# Side-chain changes in a nanobody against an EF-hand protein

## The starting design and its pose

The starting design was a 123-residue nanobody (VHH) directed at a eukaryotic EF-hand domain-containing protein. Both chains are numbered sequentially, without antibody numbering conventions.

Target: MAERLSEEQIAEFKEAFSLFDRDGDGCITTKELGTVMRMLGQNPTPEELQEMVGEVDADGSGTIDFPEFLSLMARKMRDSDSEEEIREGCHPCLALRE

Starting nanobody: QVQLQESGGGLVQAGGSLRVSCAASGRDPSENVVAWFRQAPGKEREFLAAMKGSGNMLYGDSVRGRFTISRDYAKNSVDLQLDGLRPEDTAVYYCAALVKQRDGGPYRLRSYWGQGTQVTVSS

A model of the two together, with the target as the first chain:
């Protein structure tokens, strides 16, 4: 699944992720997951966020590293592509309405 | 290249209000995401609010209802109105921007940070 992300997409996700990486340790908090995803054009439901957190926060630390974040983004984008991606529109994107 | 400058910080009594502003120079940041964070001594940086180029707004849980983000097109700034301030809100307030820029190739997302403005709330 992560194999389908372009280098450009990964770099964009990393840049937004890094805004929330408070001490530069490569992690964000589980509380910030929804905010970062929404900044990157996704709109997860509370239920989806709860499921995502449960999947990646196995150690109960309350943190998410970048590889885990990428996996969550790739899955969310795949799950939503049945309607929007069929029309082949660009993802709505960090382009910020470019 | 984008430079961000925060202003509007200062000393205020509990219950008071301040407006902090994030002004950009260089490239036009109004087409981008601008976000506000804060960091108190000994604490981790905390997300407060963001304004997307579309006008969409995002708020952090801890400040929902008390802080309001807005864009001032005349000043080309993104402002954060801080209401109902408490001593716990004492921190350096930073703005950050995500800017899509061309750097000799395809457009890339770049991040920039301001220097911060101090907000001190006395009891």
């Amino acid at each position: 699944m992560a194999e389908r992300l372009s280098e450009e997409q990964i770099a964009e996700f990393k840049e937004a992720f890094s805004l929330f990486d408070r001490d530069g340790d490569g992690c964000i908090t589980t509380k910030e997951l929804g905010t970062v995803m929404r900044m990157l054009g996704q709109n997860p439901t509370p239920e989806e966020l709860q499921e995502m957190v449960g999947e990646v926060d196995a150690d109960g630390s309350g943190t998410i590293d970048f590889p885990e974040f990428l996996s969550l983004m790739a899955r969310k984008m795949r799950d939503s592509d049945s309607e929007e991606e069929i029309r082949e529109g660009c993802h709505p994107c960090l382009a910020l309405r470019e | 290249q984008v430079q961000l400058q925060e202003s509007g910080g200062g000393l205020v009594q509990a219950g008071g209000s301040l407006r902090v502003s994030c002004a950009a120079s260089g490239r036009d940041p109004s087409e981008n995401v601008v976000a506000w964070f804060r960091q108190a001594p000994g604490k981790e940086r905390e997300f407060l609010a963001a304004m997307k180029g579309s006008g969409n707004m995002l708020y952090g849980d801890s400040v929902r209802g008390r802080f309001t983000i807005s864009r001032d097109y005349a000043k080309n700034s993104v402002d954060l109105q801080l209401d109902g301030l408490r001593p716990e809100d004492t921190a350096v307030y930073y703005c950050a921007a995500l800017v899509k820029q061309r750097d000799g190739g395809p457009y890339r997302l770049r991040s920039y940070w301001g220097q911060g403005t101090q907000v001190t709330v006395s009891s």

All structures, and all judgments of whether binding rose, fell or held steady, came from computation rather than measurement.

The nanobody's framework covered a hydrophobic patch, with F37, F47 and W113 lying against target L19, F20 and T35. Its E44 formed a salt bridge with target R22, and its R45 hydrogen-bonded to the backbone of target L19. In CDR1, V33 touched target M39 and L96. In CDR2, L58 rested on target R38 and M39, while K52 hydrogen-bonded to the backbone of that arginine. CDR3 ran along the target's first helix: L98 lay against target E15, A16, L19 and M39, K100 paired with target E12, L109 touched target E12 and E15, and S111 hydrogen-bonded to target E15.

Each step changed two binder residues in the best design so far and was judged against that design.

## The three loops around target E15, L19 and M39

Step 1 introduced V33→I and S54→L, and predicted binding was essentially unchanged. I33 still touched target M39 but no longer L96, and binder L109 lost its contact with target E15. Position 54 had no steady partner as either residue, so the added hydrophobic bulk apparently found little to cover. Neither change was kept.

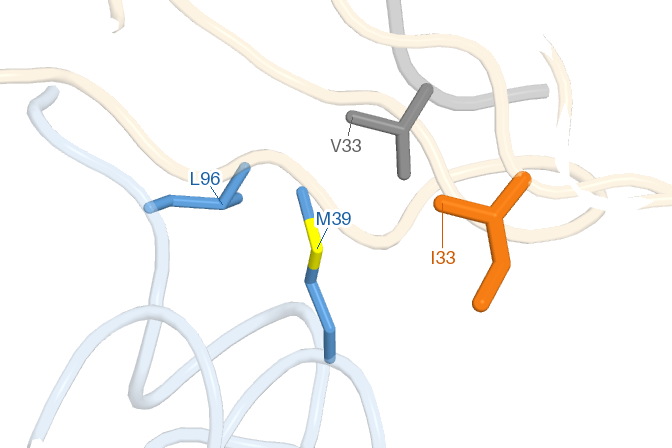
V33→I beside target M39 and L96, with the old side chain in gray, the new one in orange and target residues in blue. Each close-up shows one of several predicted models, with close polar atoms joined by dashes; the text counts only contacts that most of the models share.

After L98→W and R110→H in step 2, modelled binding was sharply reduced. The variant could not be placed reliably on the target. L98 had sat among target E15, A16, L19 and M39, where tryptophan may have been too large, although the loss of R110, which had grazed target E15, could also have contributed.

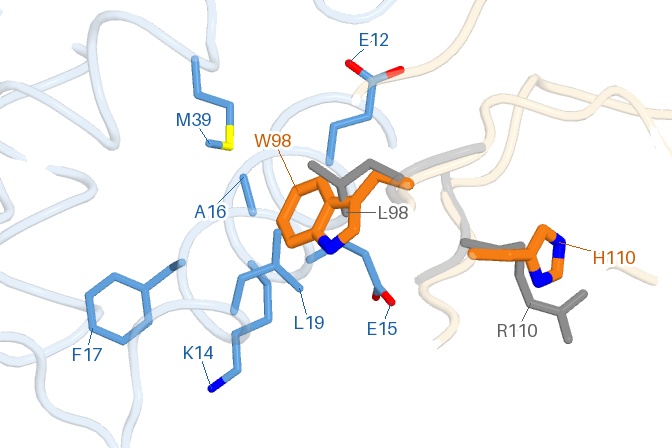
L98→W and R110→H, laid onto the earlier pose, with target E12, K14, E15, A16, F17, L19 and M39.

The predicted outcome of step 3, L58→S with S111→Y, was a large loss. No dependable pose emerged. Serine offered little to replace the packing of L58 on target R38 and M39, while tyrosine put a large ring where S111 had bonded to target E15 through both backbone and side chain. Either could have been responsible.

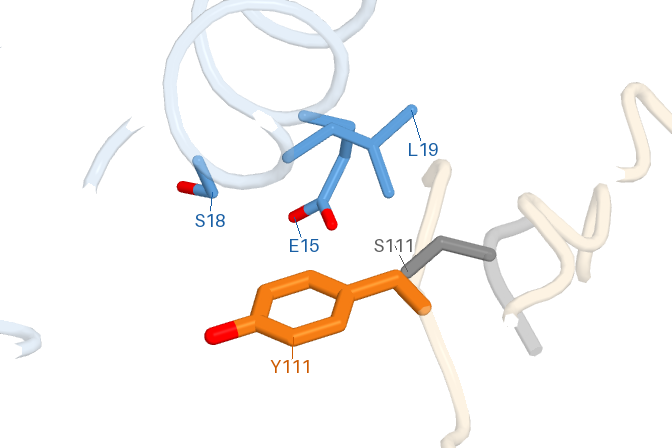
S111→Y with target E15, S18 and L19.

Step 4 altered the binder by Y107→S and S111→F, and its computed grip was greatly loosened. Its position on the target was again uncertain. Y107 had only brushed target E8, so the likelier cause was phenylalanine at 111, which was bulky and had no hydroxyl to offer target E15.

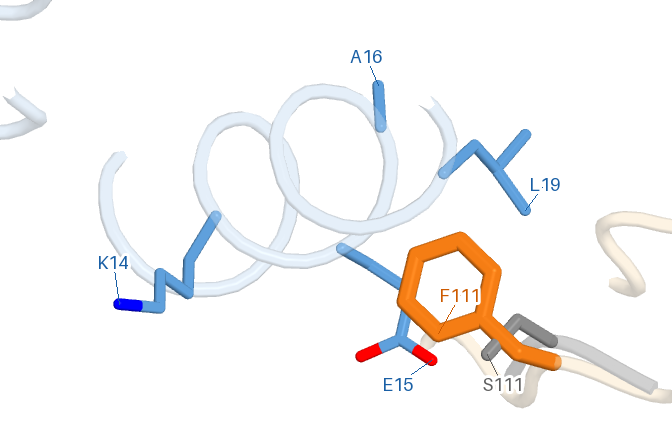
S111→F, laid onto the earlier pose, with target K14, E15, A16 and L19.

With V33→N and R108→M in place in step 5, predicted binding was weaker than for the best design so far. Polar N33 did not maintain the valine's contacts with target M39 and L96. M108 gave up a faint contact with target E8, along with a positive charge that may have suited this acidic helix.

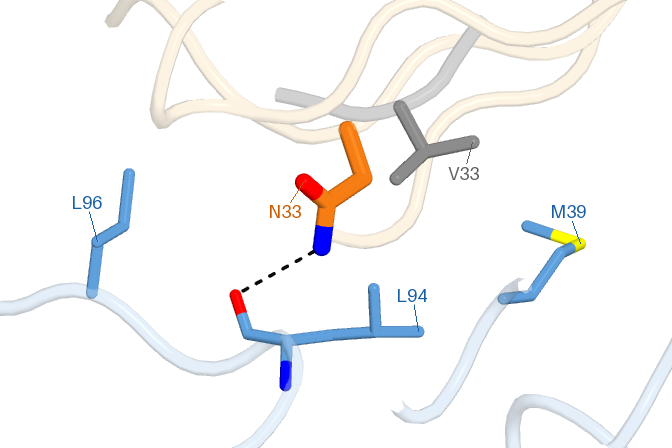
V33→N with target M39, L94 and L96.

Step 6 combined E31→V with L98→F, and modelled binding weakened greatly. The complex had no trustworthy pose. Since E31 had made only a glancing contact with target L96, suspicion fell on position 98, where a second aromatic residue had now replaced the leucine against the target's first helix.

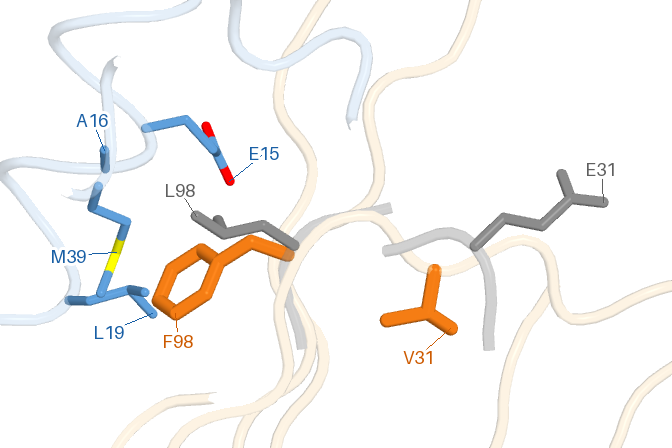
L98→F and E31→V, laid onto the earlier pose, with target E15, A16, L19 and M39.

## The CDR1 and CDR2 side

After E31→F and M57→L in step 7, predicted binding improved. The pose shifted, but neither F31 nor L57 held a steady target contact, so the contacts did not explain the gain. Both changes were carried forward. In the new best design so far, binder V33 touched only target M39, and binder L98 lay against target E15, A16 and L19.

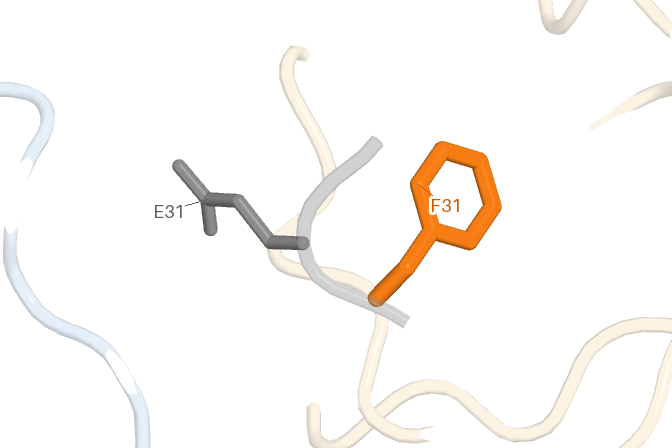
E31→F, with no target residue near enough to be drawn.

For step 8, L58→N with R110→Y, the computed result was a large loss. No reliable pose was found. Asparagine, although close to leucine in size, was probably too polar to pack on target M39 and the aliphatic stem of R38. The arginine near target E15 was removed as well, leaving the cause ambiguous.

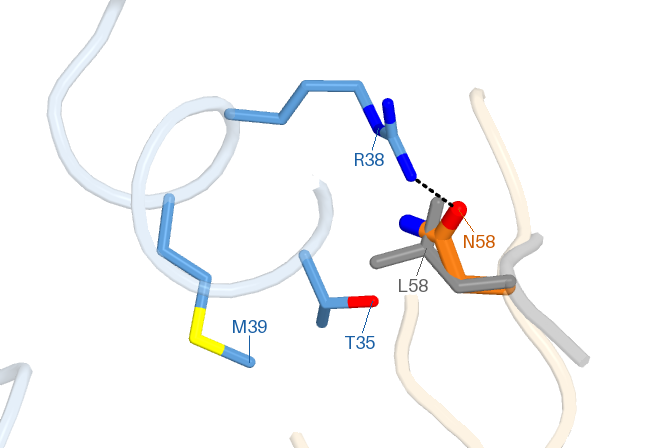
L58→N with target T35, R38 and M39.

## CDR3 along the first helix, and the neighbouring loops

Step 9 made S30→A and S111→E, which greatly loosened the predicted grip. In a shifted pose, E111 retained the backbone hydrogen bond to target E15 and touched target L19, but it lost the side-chain bond and brought a negative charge next to that glutamate. Repulsion plausibly outweighed the new contacts of binder D28 with target R97 and, marginally, of A30 with target H91 and P92.

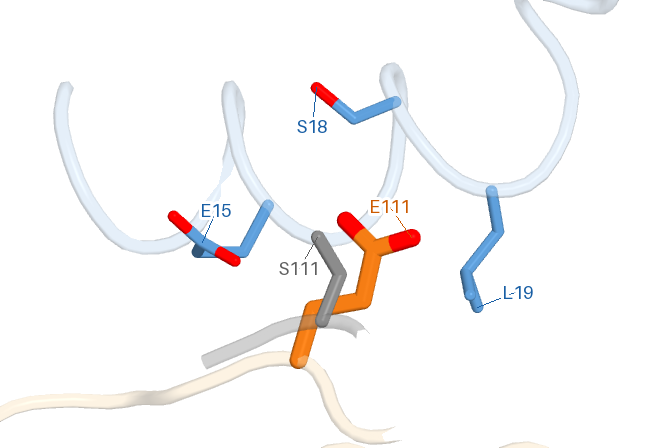
S111→E with target E15, S18 and L19.

With V33→I and L98→V in step 10, modelled binding was about the same as for the best design so far. I33 stayed on target M39, and the shorter V98 kept target E15 and L19 while giving up A16. As the pose shifted, binder K52 moved its hydrogen bond from the backbone of target R38 to that of M39, on which it also packed. Position 98 appeared to tolerate a smaller aliphatic residue, but the pair was not retained.

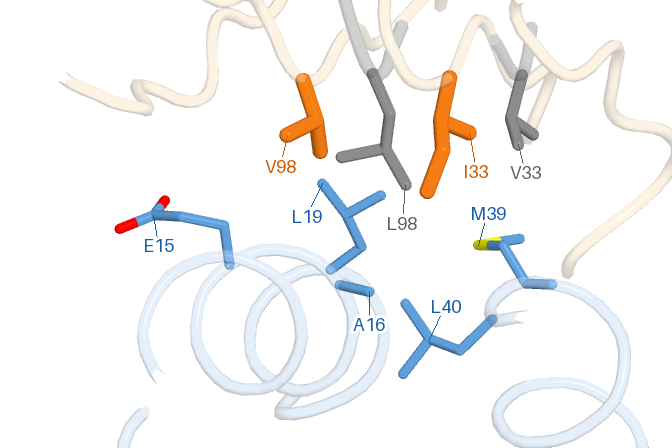
L98→V and V33→I with target E15, A16, L19, M39 and L40.

In step 11, K52→N and S111→W left predicted binding far weaker. The variant had no dependable placement. Asparagine may have been too short to reach the backbone of target R38 as K52 had, and tryptophan could not reproduce the serine's close hydroxyl bond to target E15.

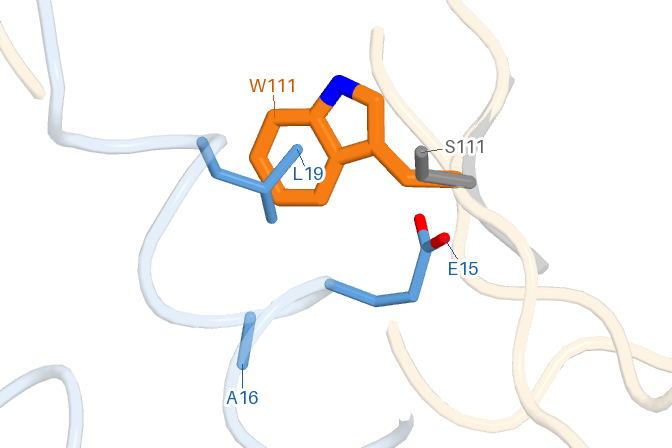
S111→W, laid onto the earlier pose, with target E15, A16 and L19.

Following P106→N and R108→F in step 12, computed binding was reduced. N106 came lightly against target E8, whereas F108 lost the arginine's faint contact with target A11. These marginal differences explained little. As in step 5, however, a positive charge had been removed near the acidic helix, and replacing proline may also have made the loop more flexible.

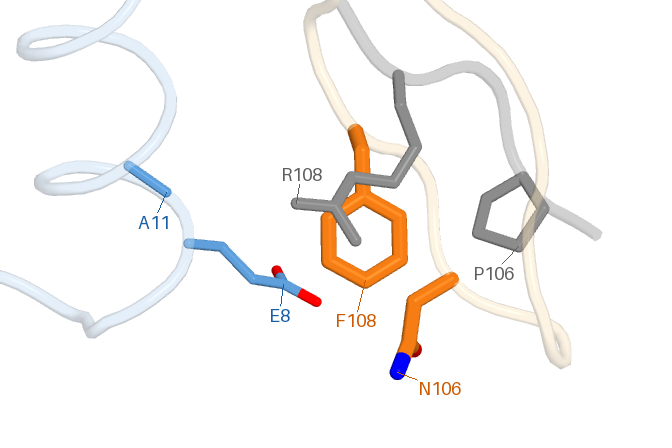
R108→F and P106→N with target E8 and A11.

The predicted outcome of V33→I with Q101→E, in step 13, was a loss. I33 remained on target M39 and position 101 still had no steady partner, but binder L98 lost contact with target E15. Because I33 had appeared in two neutral pairs, the added negative charge on CDR3 was the more likely cause.

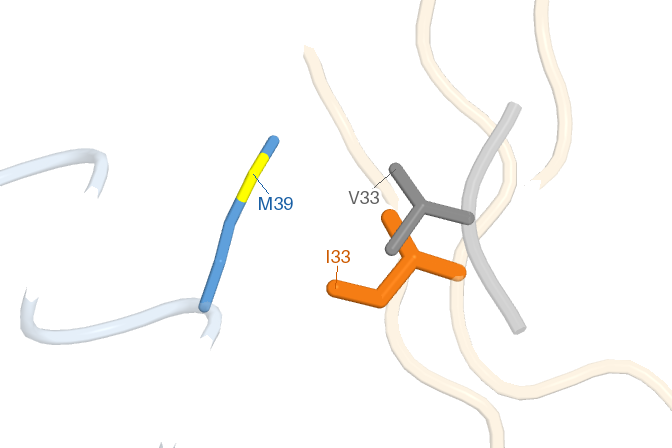
V33→I with target M39.

Step 14 altered the binder by G53→S and L98→F, and its modelled grip was much looser. The pose could not be established. G53 had only skimmed target C93, though replacing a glycine can strain a loop. This was the third large loss involving an aromatic residue at 98, suggesting too little room for a ring against target E15, A16 and L19.

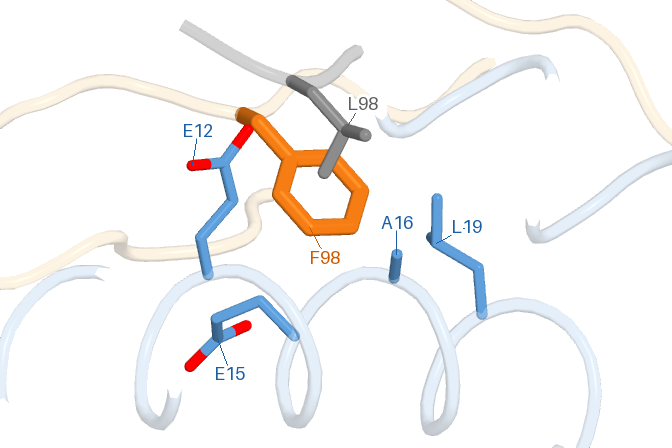
L98→F with target E12, E15, A16 and L19.

With P106→W and R110→D in step 15, predicted binding was far weaker than for the best design so far. The pose shifted, and neither new residue made a steady contact. Reversing the charge near target E15 may have been unfavorable. Every variant lacking R110 had fared badly, so it may have mattered more than its light contact implied, although it was never changed alone.

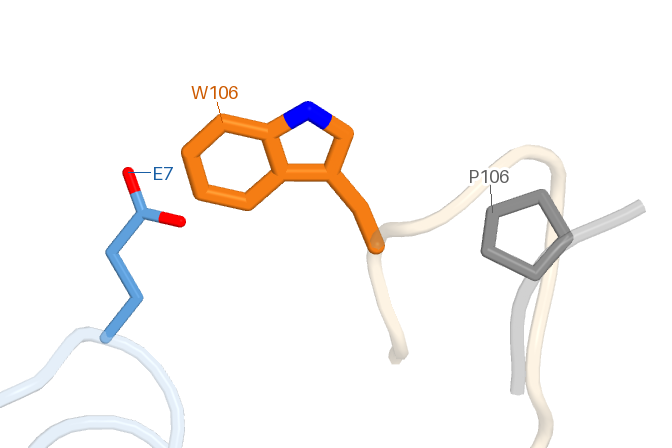
P106→W near target E7, with the old binder laid onto the new pose.

Step 16 paired L58→R with S111→T, and computed binding weakened greatly. No credible pose resulted. Arginine at 58 would have faced the like charge of target R38. Threonine preserved a hydroxyl at 111, but its extra methyl group may have crowded target E15, and the two effects could not be separated.

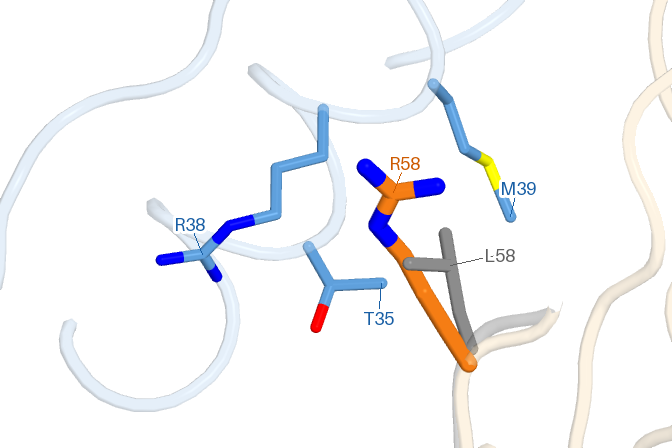
L58→R, laid onto the earlier pose, with target T35, R38 and M39.

## The target's R38–M39 face and acidic helix

After V33→W and L58→W in step 17, predicted binding was reduced. W33 stayed on target M39 and added a hydrogen bond to its backbone, but W58 touched only target R38. The pose shifted, and binder K52 lost its bond to the backbone of that arginine. Two large rings may have been more than this face could accommodate.

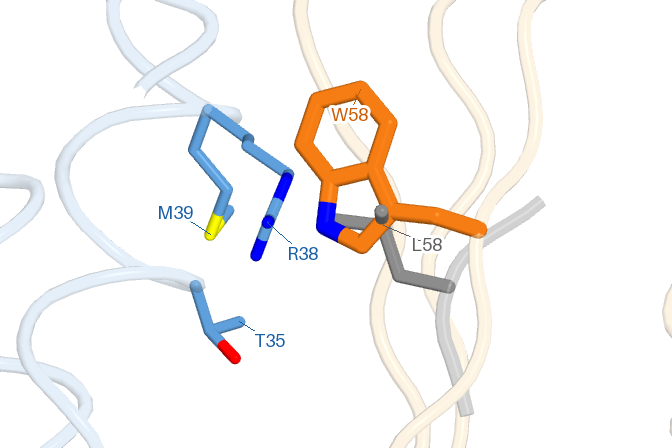
L58→W with target T35, R38 and M39.

For L98→V with L109→Y, in step 18, the modelled outcome was a gain. L109 had touched only target E12, whereas Y109 lay across target E8, A11, E12 and E15 and hydrogen-bonded to E8. Tyrosine plausibly suited this surface by pairing a broad ring with a hydroxyl for the acidic side chain. V98 kept target E15 and L19 but not A16, and in the shifted pose binder N32 gained a hydrogen bond to target E12.

Since V98 had been part of a neutral pair in step 10, tyrosine was the likelier source of the gain, though it was not tested alone. Both changes were carried forward.

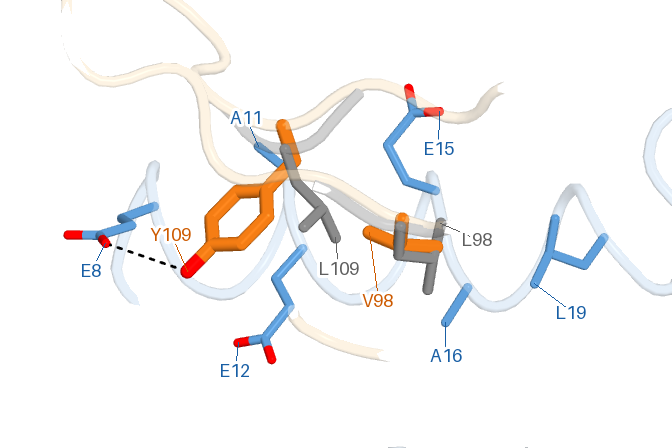
L109→Y and L98→V with target E8, A11, E12, E15, A16 and L19, the old binder laid onto the new pose.

Step 19 made K52→W and L58→F, and the predicted grip loosened. The binder adopted a different pose, in which W52 still touched target M39 but hydrogen-bonded to target E15 instead of the backbone of R38. F58 kept target R38 and M39 and lost T35. The slimmer lysine and leucine apparently fitted this face better, and both were retained.

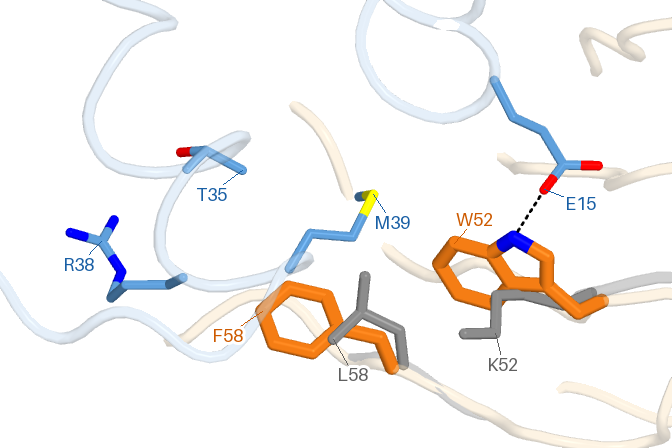
K52→W and L58→F with target E15, T35, R38 and M39, the old binder laid onto the new pose.

## The final interface

The best design overall came from step 18 and carried E31→F, M57→L, L98→V and L109→Y. Its predicted binding was far better than that of the starting design, and its interface was modelled with moderate confidence.

Final nanobody: QVQLQESGGGLVQAGGSLRVSCAASGRDPSFNVVAWFRQAPGKEREFLAAMKGSGNLLYGDSVRGRFTISRDYAKNSVDLQLDGLRPEDTAVYYCAAVVKQRDGGPYRYRSYWGQGTQVTVSS

In this model, binder K100 and R108 formed salt bridges with target E8, and binder Y107 rested on target A11. Binder F31 and V78 lay against target L96, and binder R71 against target L94.

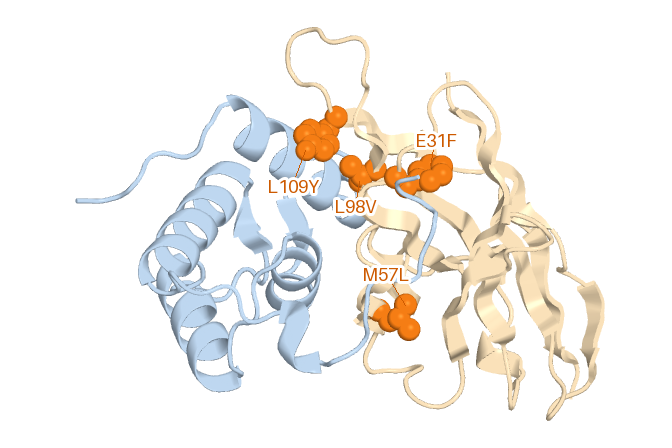
The whole final complex, with the target in pale blue, the binder in pale orange and side chains that differ from the start as orange spheres.

## What the predictions favor against this target

Because changes came in pairs, preferences at single positions remained inferences. The predictions favored hydrophobic cover over target L19, F20, T35 and M39. Framework F37, F47 and W113 supplied much of it, with E44 and R45 beside target R22, although none of these binder residues was varied. The loops completed that cover best with modest aliphatic side chains: valine or isoleucine at 33, leucine at 58, and valine or leucine at 98. Lysine was preferred at 52, where it reached the backbone of target R38.

Along target E8, E12 and E15, the predictions favored hydrogen-bond donors and positive charge: serine at 111, tyrosine at 109, and retention of K100, R108 and R110. Phenylalanine at 31 and leucine at 57 were favored as a pair, for reasons that remained unclear.

The changes to avoid were aromatic residues at 98, polar or charged residues at 58, and every replacement tried at 110 or 111, all of which accompanied large predicted losses. Aromatic residues at 52 or 58, asparagine or tryptophan at 33, replacement of P106 and added negative charge in CDR3 were also disfavored.